Learning what an OB-fold surface asks of a small binder, one change at a time

The target is an OB-fold protein from Bacteroidota, and the sequence shown may be a single domain of it. OB-folds are compact beta-barrels, and many members of the family bind nucleic acids.

Target sequence: MDIKEIIPVKELRDAFINDRSKAEKLYKNKRVTMKGVAVYVGPDIYALPSIELSDKKDGTSMTLCVLAVSDYLKLRKFSKGQTLVITGEARDLYKESILVVKECKVEEE

The site combines strand, loop and helix. Pro43, Ala47, Leu48 and Pro49 lie in strands, Ile45, Tyr46 and Val69 in loops, and Tyr72 and Leu75 in a helix. Much of this surface is nonpolar, with exposed backbone that can accept or donate hydrogen bonds.

The binder is an 81-residue minibinder.

Starting design: MTYEEALEKLREFLEEYFKDKADEIFDSLLELIDESESASDLFEYMSWLIESDYFPKIDKKKALEFIKNLVKEIIKAKKER

Computed backbone of the complex, before any changes:
Amino acid sequence: MDIKEIIPVKELRDAFINDRSKAEKLYKNKRVTMKGVAVYVGPDIYALPSIELSDKKDGTSMTLCVLAVSDYLKLRKFSKGQTLVITGEARDLYKESILVVKECKVEEE
Amino acid sequence: MTYEEALEKLREFLEEYFKDKADEIFDSLLELIDESESASDLFEYMSWLIESDYFPKIDKKKALEFIKNLVKEIIKAKKER
Repeated sequence: MDIKEIIPVKELRDAFINDRSKAEKLYKNKRVTMKGVAVYVGPDIYALPSIELSDKKDGTSMTLCVLAVSDYLKLRKFSKGQTLVITGEARDLYKESILVVKECKVEEE
Repeated sequence: MTYEEALEKLREFLEEYFKDKADEIFDSLLELIDESESASDLFEYMSWLIESDYFPKIDKKKALEFIKNLVKEIIKAKKER
């Protein structure tokens, strides 16, 4: 079986809010595959290509998925409201509410 | 113009809009410039930033014209150094 474990973004982000120490042992600096609804597609604060995911359309952002700078053209394939599966390296909470995930790749589905 | 002079023009452009954050944004764009071999690819990225309203209070038409010329100078100077 070659199916990756896919984690809902709410579960992933909430793990860091509810028990940071445990979440760091499970996920921090490890590649995770997450699923959510895109609520933002565009540059992050440092001009890097990014996608923010939520558990529902028009929901609050739960993960900030930062892509490699070279992948910016791929963002044109994605739009707000779309359900996406993204693999990236989990880092830390931003503003205690949004999990930053780096080196992200959007999985084909 | 030299590669350093072209990059300084990019830094000055960023400083007009971002002040203290300009250096971090510049570092991100320098990574793109280092990976880019095409002025058109670099222009597309900068156009994407401008059209995404990343720059506050920017005159998009003037910025796009300025950036179109600047990315050509950057890539030309990069190849000639």

Its second and third helices, and the loop after the third, face the target. Tyr45 and Trp48 on helix 3 lie against the nonpolar surface, while Glu24 and Ser28 on helix 2 reach Tyr46. Each mutant below is compared with the working design, the best found so far. Structures and binding effects alike are computed, the latter from how a structure prediction model scores the interface; nothing here is measured.

Q: Glu35 sits on the binder's helix 2, at the edge of the site. What happens on the change Glu35 to Val?

A: The mutant outperforms the starting design in silico by a wide margin and becomes the working design. Glu35 only grazes the target's Val69 and Ser70; Val35 touches them just as lightly and adds Tyr72. Removing a charge beside a largely nonpolar patch probably helps, though such slim contacts don't explain so large a gain. Elsewhere, the binder's Asp41 gains a salt bridge with the target's Arg76, while Trp48, Ser52 and Tyr54 each lose a proline contact.

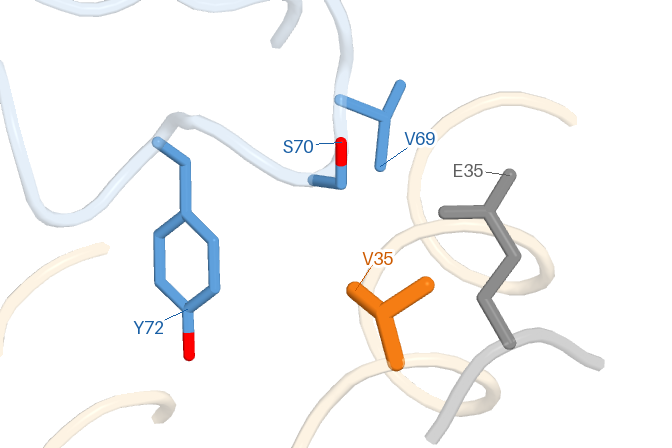
Glu35 to Val, with the old side chain in gray, the new one in orange and the target's Val69, Ser70 and Tyr72 in blue. These views use one predicted model apiece and draw its polar contacts as dashes; some don't hold up in repeat predictions, and the text doesn't count them.

Q: Also on helix 2, Glu24 faces a target tyrosine. What does Glu24 to Ile do?

A: Predicted binding is essentially unchanged, so the working design keeps Glu24. Glu24 hydrogen-bonds to the target's Tyr46 and lies against it. Ile24 gives up the hydrogen bond but keeps the packing. A likely reading is that nonpolar contact with the ring makes up for the lost polar one.

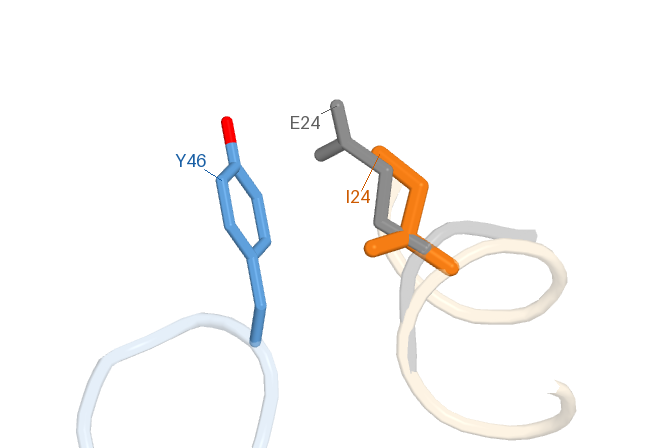
Glu24 to Ile, beside the target's Tyr46.

Q: Leu32 is on helix 2, one turn before Val35. How does Leu32 to Ile fare?

A: It ranks better, and Ile32 joins the working design. Both side chains rest on the target's Val69 and Tyr72, and the binder's Leu29 newly reaches Ala47. Leu and Ile are equally greasy and equal in size, differing only in where they branch, so shape may matter here, but the contacts give only a thin explanation.

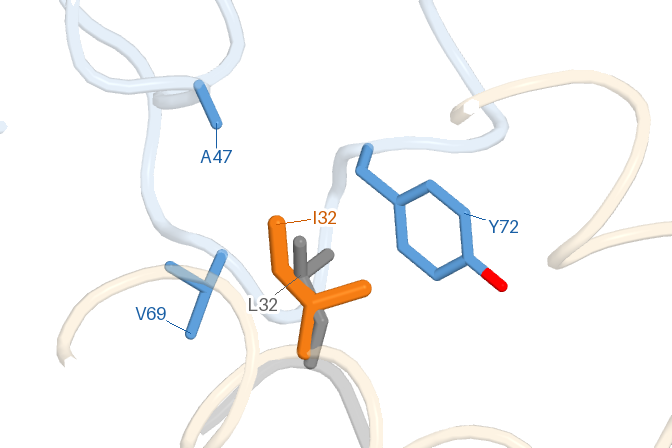
Leu32 to Ile, with the target's Ala47, Val69 and Tyr72.

Q: Ile25 is on helix 2, next to Glu24. What follows from Ile25 to Phe?

A: The change is predicted to weaken binding severely, and the working design stays as it is. Ile25 packs against the target's Tyr46 and Ala47; Phe25 keeps both and adds Ile45. Yet the binder's Lys21 loses its contacts with Ile45 and Tyr46, and Tyr54 loses Tyr40. The bulkier ring probably crowds out its neighbors.

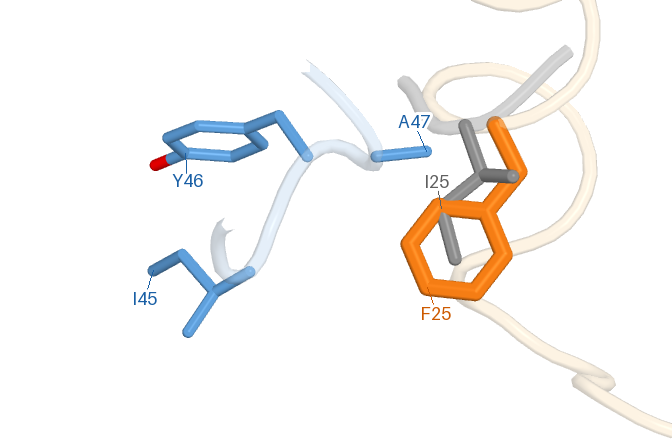
Ile25 to Phe, with the target's Ile45, Tyr46 and Ala47.

Q: Glu44 is on helix 3, near a target arginine. What does Glu44 to Arg do?

A: The mutant underperforms in silico, and Glu44 stays. Glu44 forms a salt bridge with the target's Arg76, whereas Arg44 sets a second positive charge beside it, though the two side chains still touch. Repulsion in place of attraction is the likely cause. Tyr54 also loses its contact with Tyr40 and its hydrogen bond to Glu52.

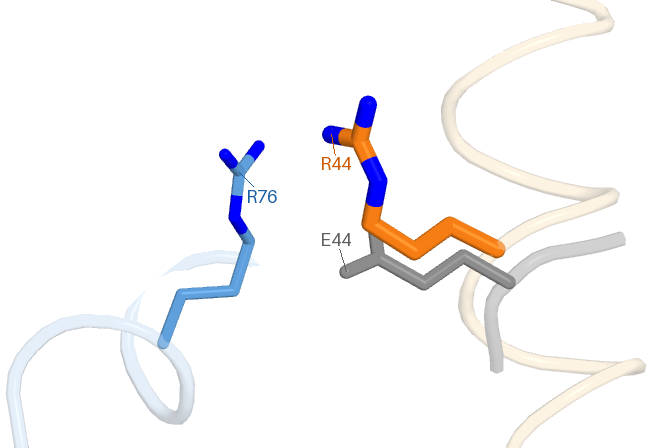
Glu44 to Arg, beside the target's Arg76.

Q: Lys21 opens the binder's contact surface on helix 2. Does Lys21 to Leu matter?

A: Predicted binding is about the same, and the working design keeps Lys21. The lysine lies along the target's Ile45 and Tyr46; Leu21 holds only Tyr46, and the binder's Ile25 loses Ala47. Leucine's greasier side chain may offset its shorter reach.

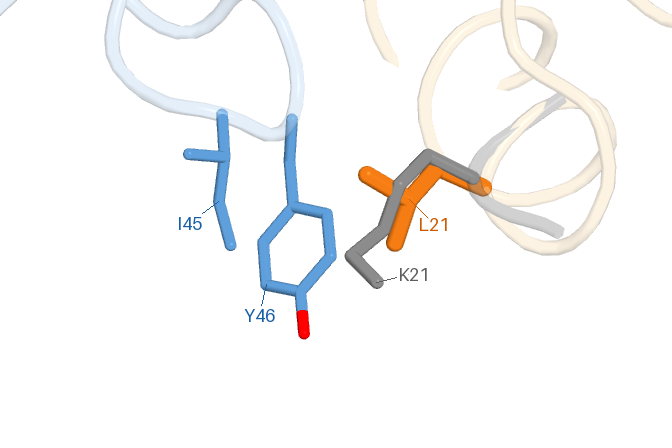
Lys21 to Leu, with the target's Ile45 and Tyr46.

Q: Tyr45 is in the middle of helix 3, facing the target. What becomes of Tyr45 to Met?

A: Predicted binding is drastically reduced, and Tyr45 remains. The tyrosine packs on the target's Pro43, Ala47 and Tyr72, and its side chain hydrogen-bonds to the backbone of Ala47. The mutant yields no pose reliable enough to read new contacts from. Methionine has neither an aromatic ring nor a hydroxyl, and losing both is a plausible cause.

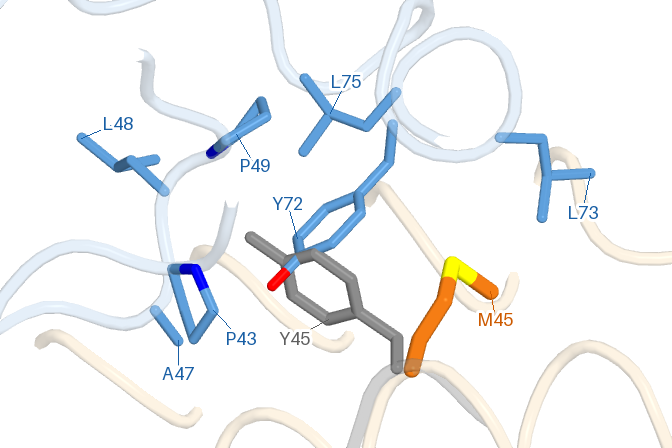
Tyr45 to Met, with the target's Pro43, Ala47, Leu48, Pro49, Tyr72, Leu73 and Leu75.

Q: At the same position, Tyr45 to Phe keeps the ring and removes only the hydroxyl. What does that do?

A: This mutant ranks worse, though the drop is smaller than with methionine, and the tyrosine stays. Phe45 still packs on the target's Pro43, Ala47 and Tyr72 and even adds Pro49, but the hydrogen bond to the backbone of Ala47 is gone. The hydroxyl therefore seems to earn its place.

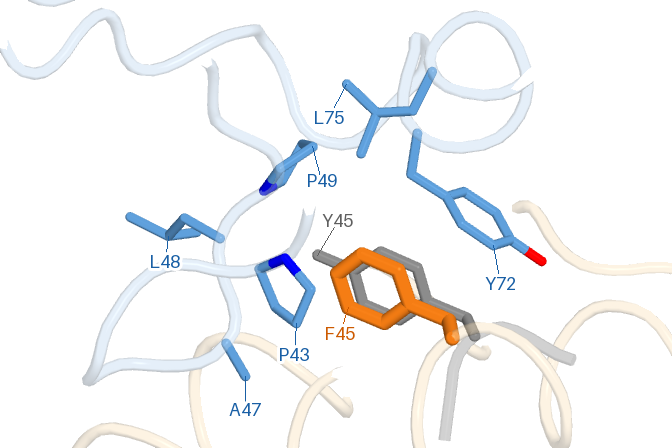
Tyr45 to Phe, with the target's Pro43, Ala47, Leu48, Pro49, Tyr72 and Leu75.

Q: Phe55 lies in the loop after helix 3. What does Phe55 to Tyr, which adds a hydroxyl, achieve?

A: Predicted binding holds level, and the working design keeps Phe55. Both rings pack on the target's Ile45, and Tyr55 adds a side-chain hydrogen bond to that residue's backbone. The extra bond brings no visible gain, perhaps because the hydroxyl must give up water to form it.

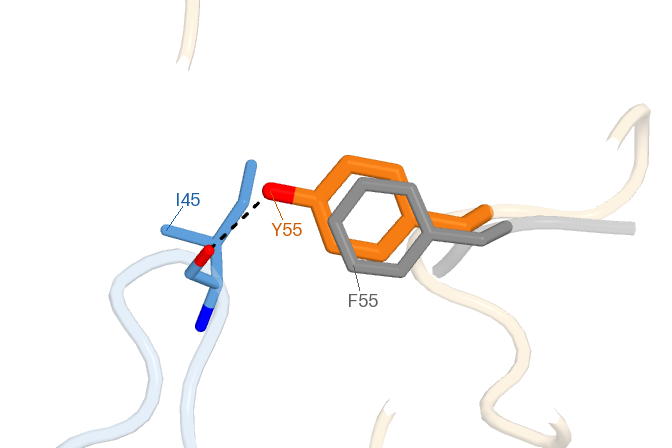
Phe55 to Tyr, beside the target's Ile45.

Q: Two residues earlier in that loop is Asp53. What does Asp53 to Lys do?

A: It is predicted to strengthen binding, and Lys53 enters the working design. Asp53 makes no steady contact with the target. Lys53 packs on Tyr40 and forms a salt bridge with Glu52, so swapping a negative charge for a positive one near an acidic residue is the likely source of the gain.

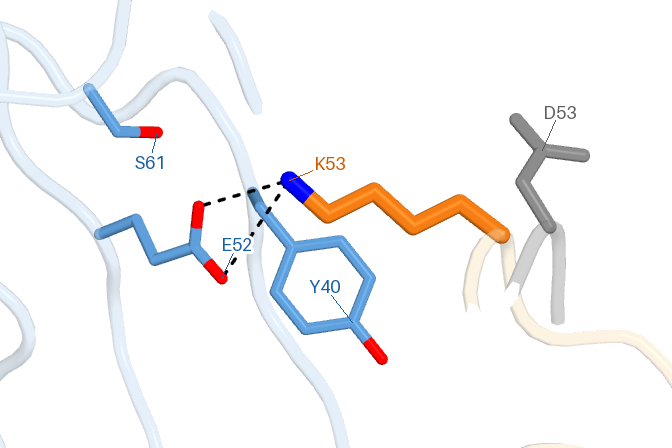
Asp53 to Lys, with the target's Tyr40, Glu52 and Ser61.

Q: Back on helix 3, what if the change is Tyr45 to Val, a small nonpolar side chain?

A: The mutant ranks far worse, and Tyr45 stays. In the working design the tyrosine touches the target's Pro43, Ala47, Pro49 and Tyr72 and bonds to the backbone of Ala47. Val45 reaches only Tyr72 and Leu73, and the binder's Lys21, Glu24 and Ile25 lose contacts too. Valine is probably too small to cover this surface, and it cannot replace the hydrogen bond.

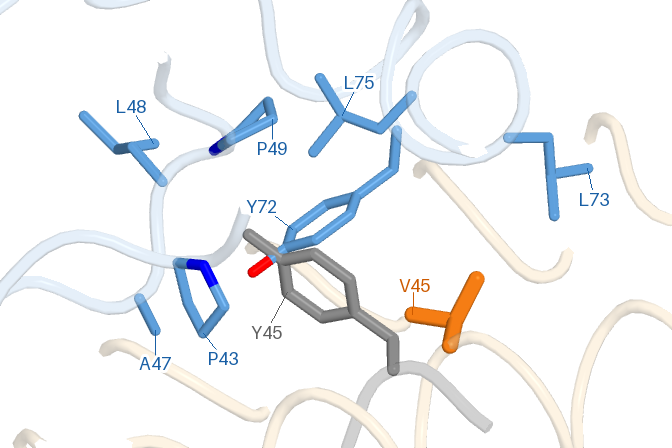
Tyr45 to Val, with the target's Pro43, Ala47, Leu48, Pro49, Tyr72, Leu73 and Leu75.

Q: Position 32 on helix 2 now holds isoleucine. What does trimming it, Ile32 to Ala, do?

A: Predicted binding is reduced, and Ile32 stays. Isoleucine packs on the target's Val69 and Tyr72; Ala32 keeps only Tyr72, and the binder's Ser28 loses Leu48. The smaller side chain likely leaves nonpolar surface uncovered.

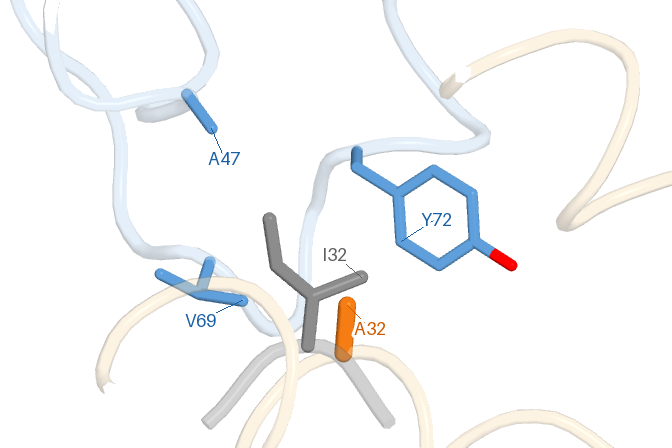
Ile32 to Ala, with the target's Ala47, Val69 and Tyr72.

Q: Tyr54 sits in the loop beside Lys53. What does Tyr54 to His do?

A: Little changes in predicted binding, and Tyr54 is retained. The tyrosine packs on the target's Tyr40, Asp44 and Ile45 and hydrogen-bonds to Glu52. His54 gives up Tyr40 and Glu52, keeps Asp44 and Ile45, and its side chain bonds to the backbone of Pro43 instead. One polar contact appears to stand in for another.

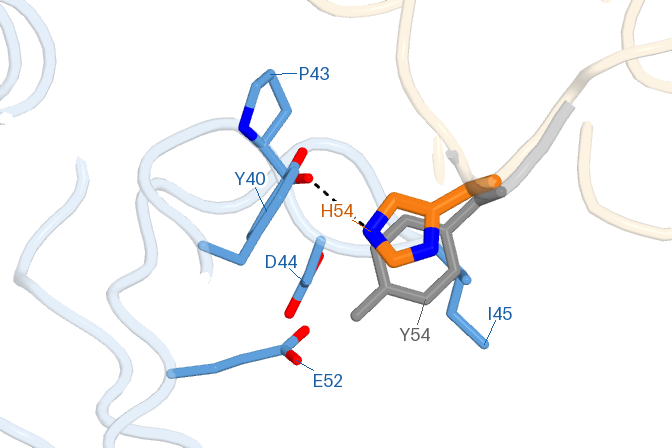
Tyr54 to His, with the target's Tyr40, Pro43, Asp44, Ile45 and Glu52.

Q: What if the loop lysine becomes aromatic, Lys53 to Phe?

A: The mutant underperforms the working design in silico, so Lys53 stays. Phe53 gives up the packing on the target's Tyr40 and the salt bridge with Glu52, landing on Asp44 and Ile45 instead. There it seems to displace the binder's Tyr54, which loses Tyr40 and Asp44. The missing charge pair is a likely part of the cost.

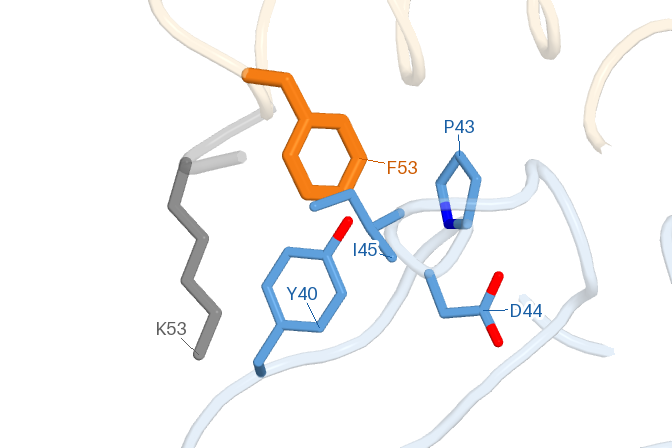
Lys53 to Phe, the old binder laid onto the new pose, with the target's Tyr40, Pro43, Asp44 and Ile45.

Q: Phe55 returns, this time as Phe55 to Val. How does the smaller side chain do?

A: It ranks worse, and the working design keeps Phe55. The phenylalanine packs on the target's Ile45, while Val55 makes no steady contact with the target at all. The shorter side chain probably just falls short.

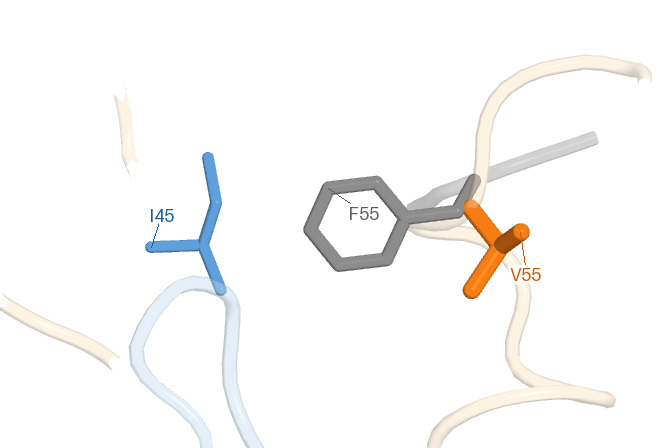
Phe55 to Val, beside the target's Ile45.

Q: And Ile32 to Met, a longer and more flexible side chain on helix 2?

A: The change is predicted to weaken binding, and Ile32 remains. Met32 still packs on the target's Val69 and Tyr72, but the binder's Leu29 loses Ala47 and Val35 loses Tyr72. Methionine's length and flexibility may fit less neatly among these neighbors.

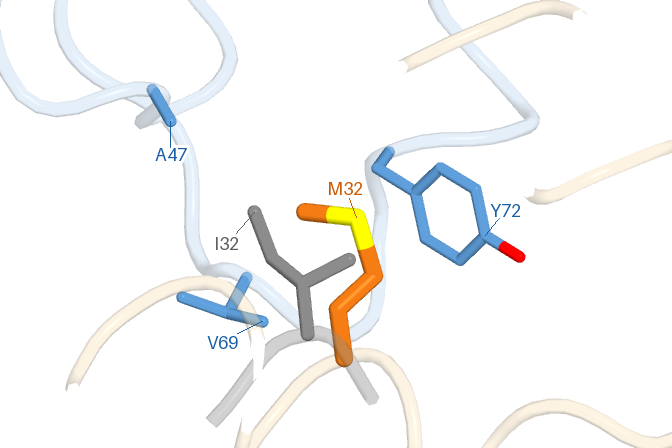
Ile32 to Met, with the target's Ala47, Val69 and Tyr72.

Q: Lastly, what does Lys21 to Gln do, removing the charge but keeping a polar side chain?

A: Predicted binding is again unchanged, and Lys21 stays. Both side chains pack on the target's Ile45 and Tyr46, so the lysine's charge seems to matter little here.

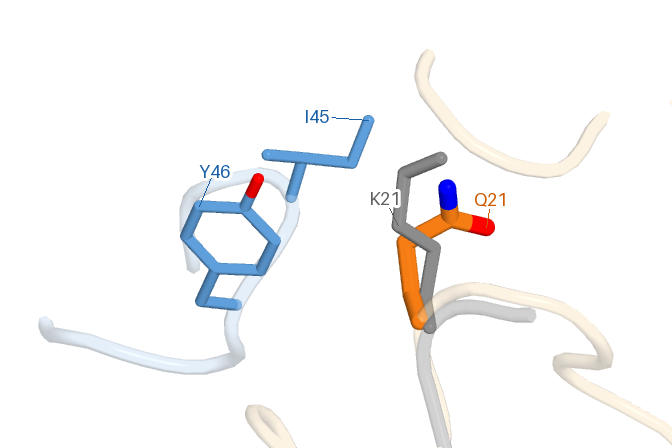
Lys21 to Gln, with the target's Ile45 and Tyr46.

The best design overall is the working design as it now stands, with Val35, Ile32 and Lys53. It ranks far better than the starting design, and its predicted interface is confident.

Final design: MTYEEALEKLREFLEEYFKDKADEIFDSLLEIIDVSESASDLFEYMSWLIESKYFPKIDKKKALEFIKNLVKEIIKAKKER

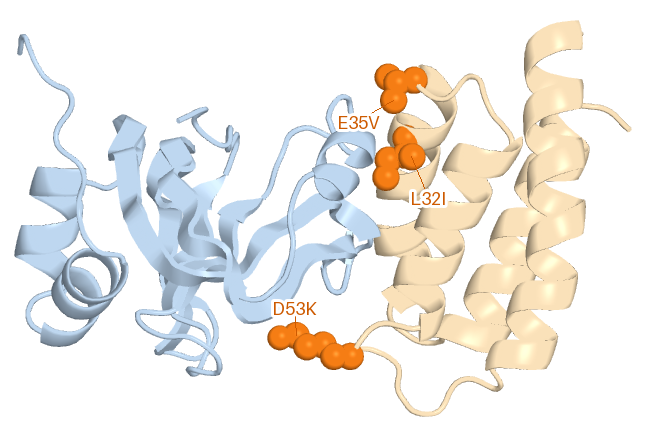
The whole final complex, target in pale blue and binder in pale orange, with the side chains that differ from the start as orange spheres.

What does this target want from a binder? The predictions favor a tyrosine at position 45 above all: it covers the nonpolar surface around Pro43, Ala47 and Tyr72 and bonds to the backbone of Ala47. Phenylalanine there costs something, and methionine or valine far more. On helix 2, they favor isoleucine at 32 over leucine, alanine and methionine, and valine over glutamate at 35, facing Val69 and Tyr72. Isoleucine also suits 25, where phenylalanine does badly.

Charge counts at the rim. Glutamate at 44 suits Arg76, and lysine at 53 suits Glu52; arginine at 44 or phenylalanine at 53 is best avoided. Position 55 wants an aromatic ring to reach Ile45, with or without a hydroxyl, and not valine. Positions 21, 24 and 54 tolerate the changes tried. Trp48 and Leu49 also pack on the target, but no change tests them, so their importance remains a guess.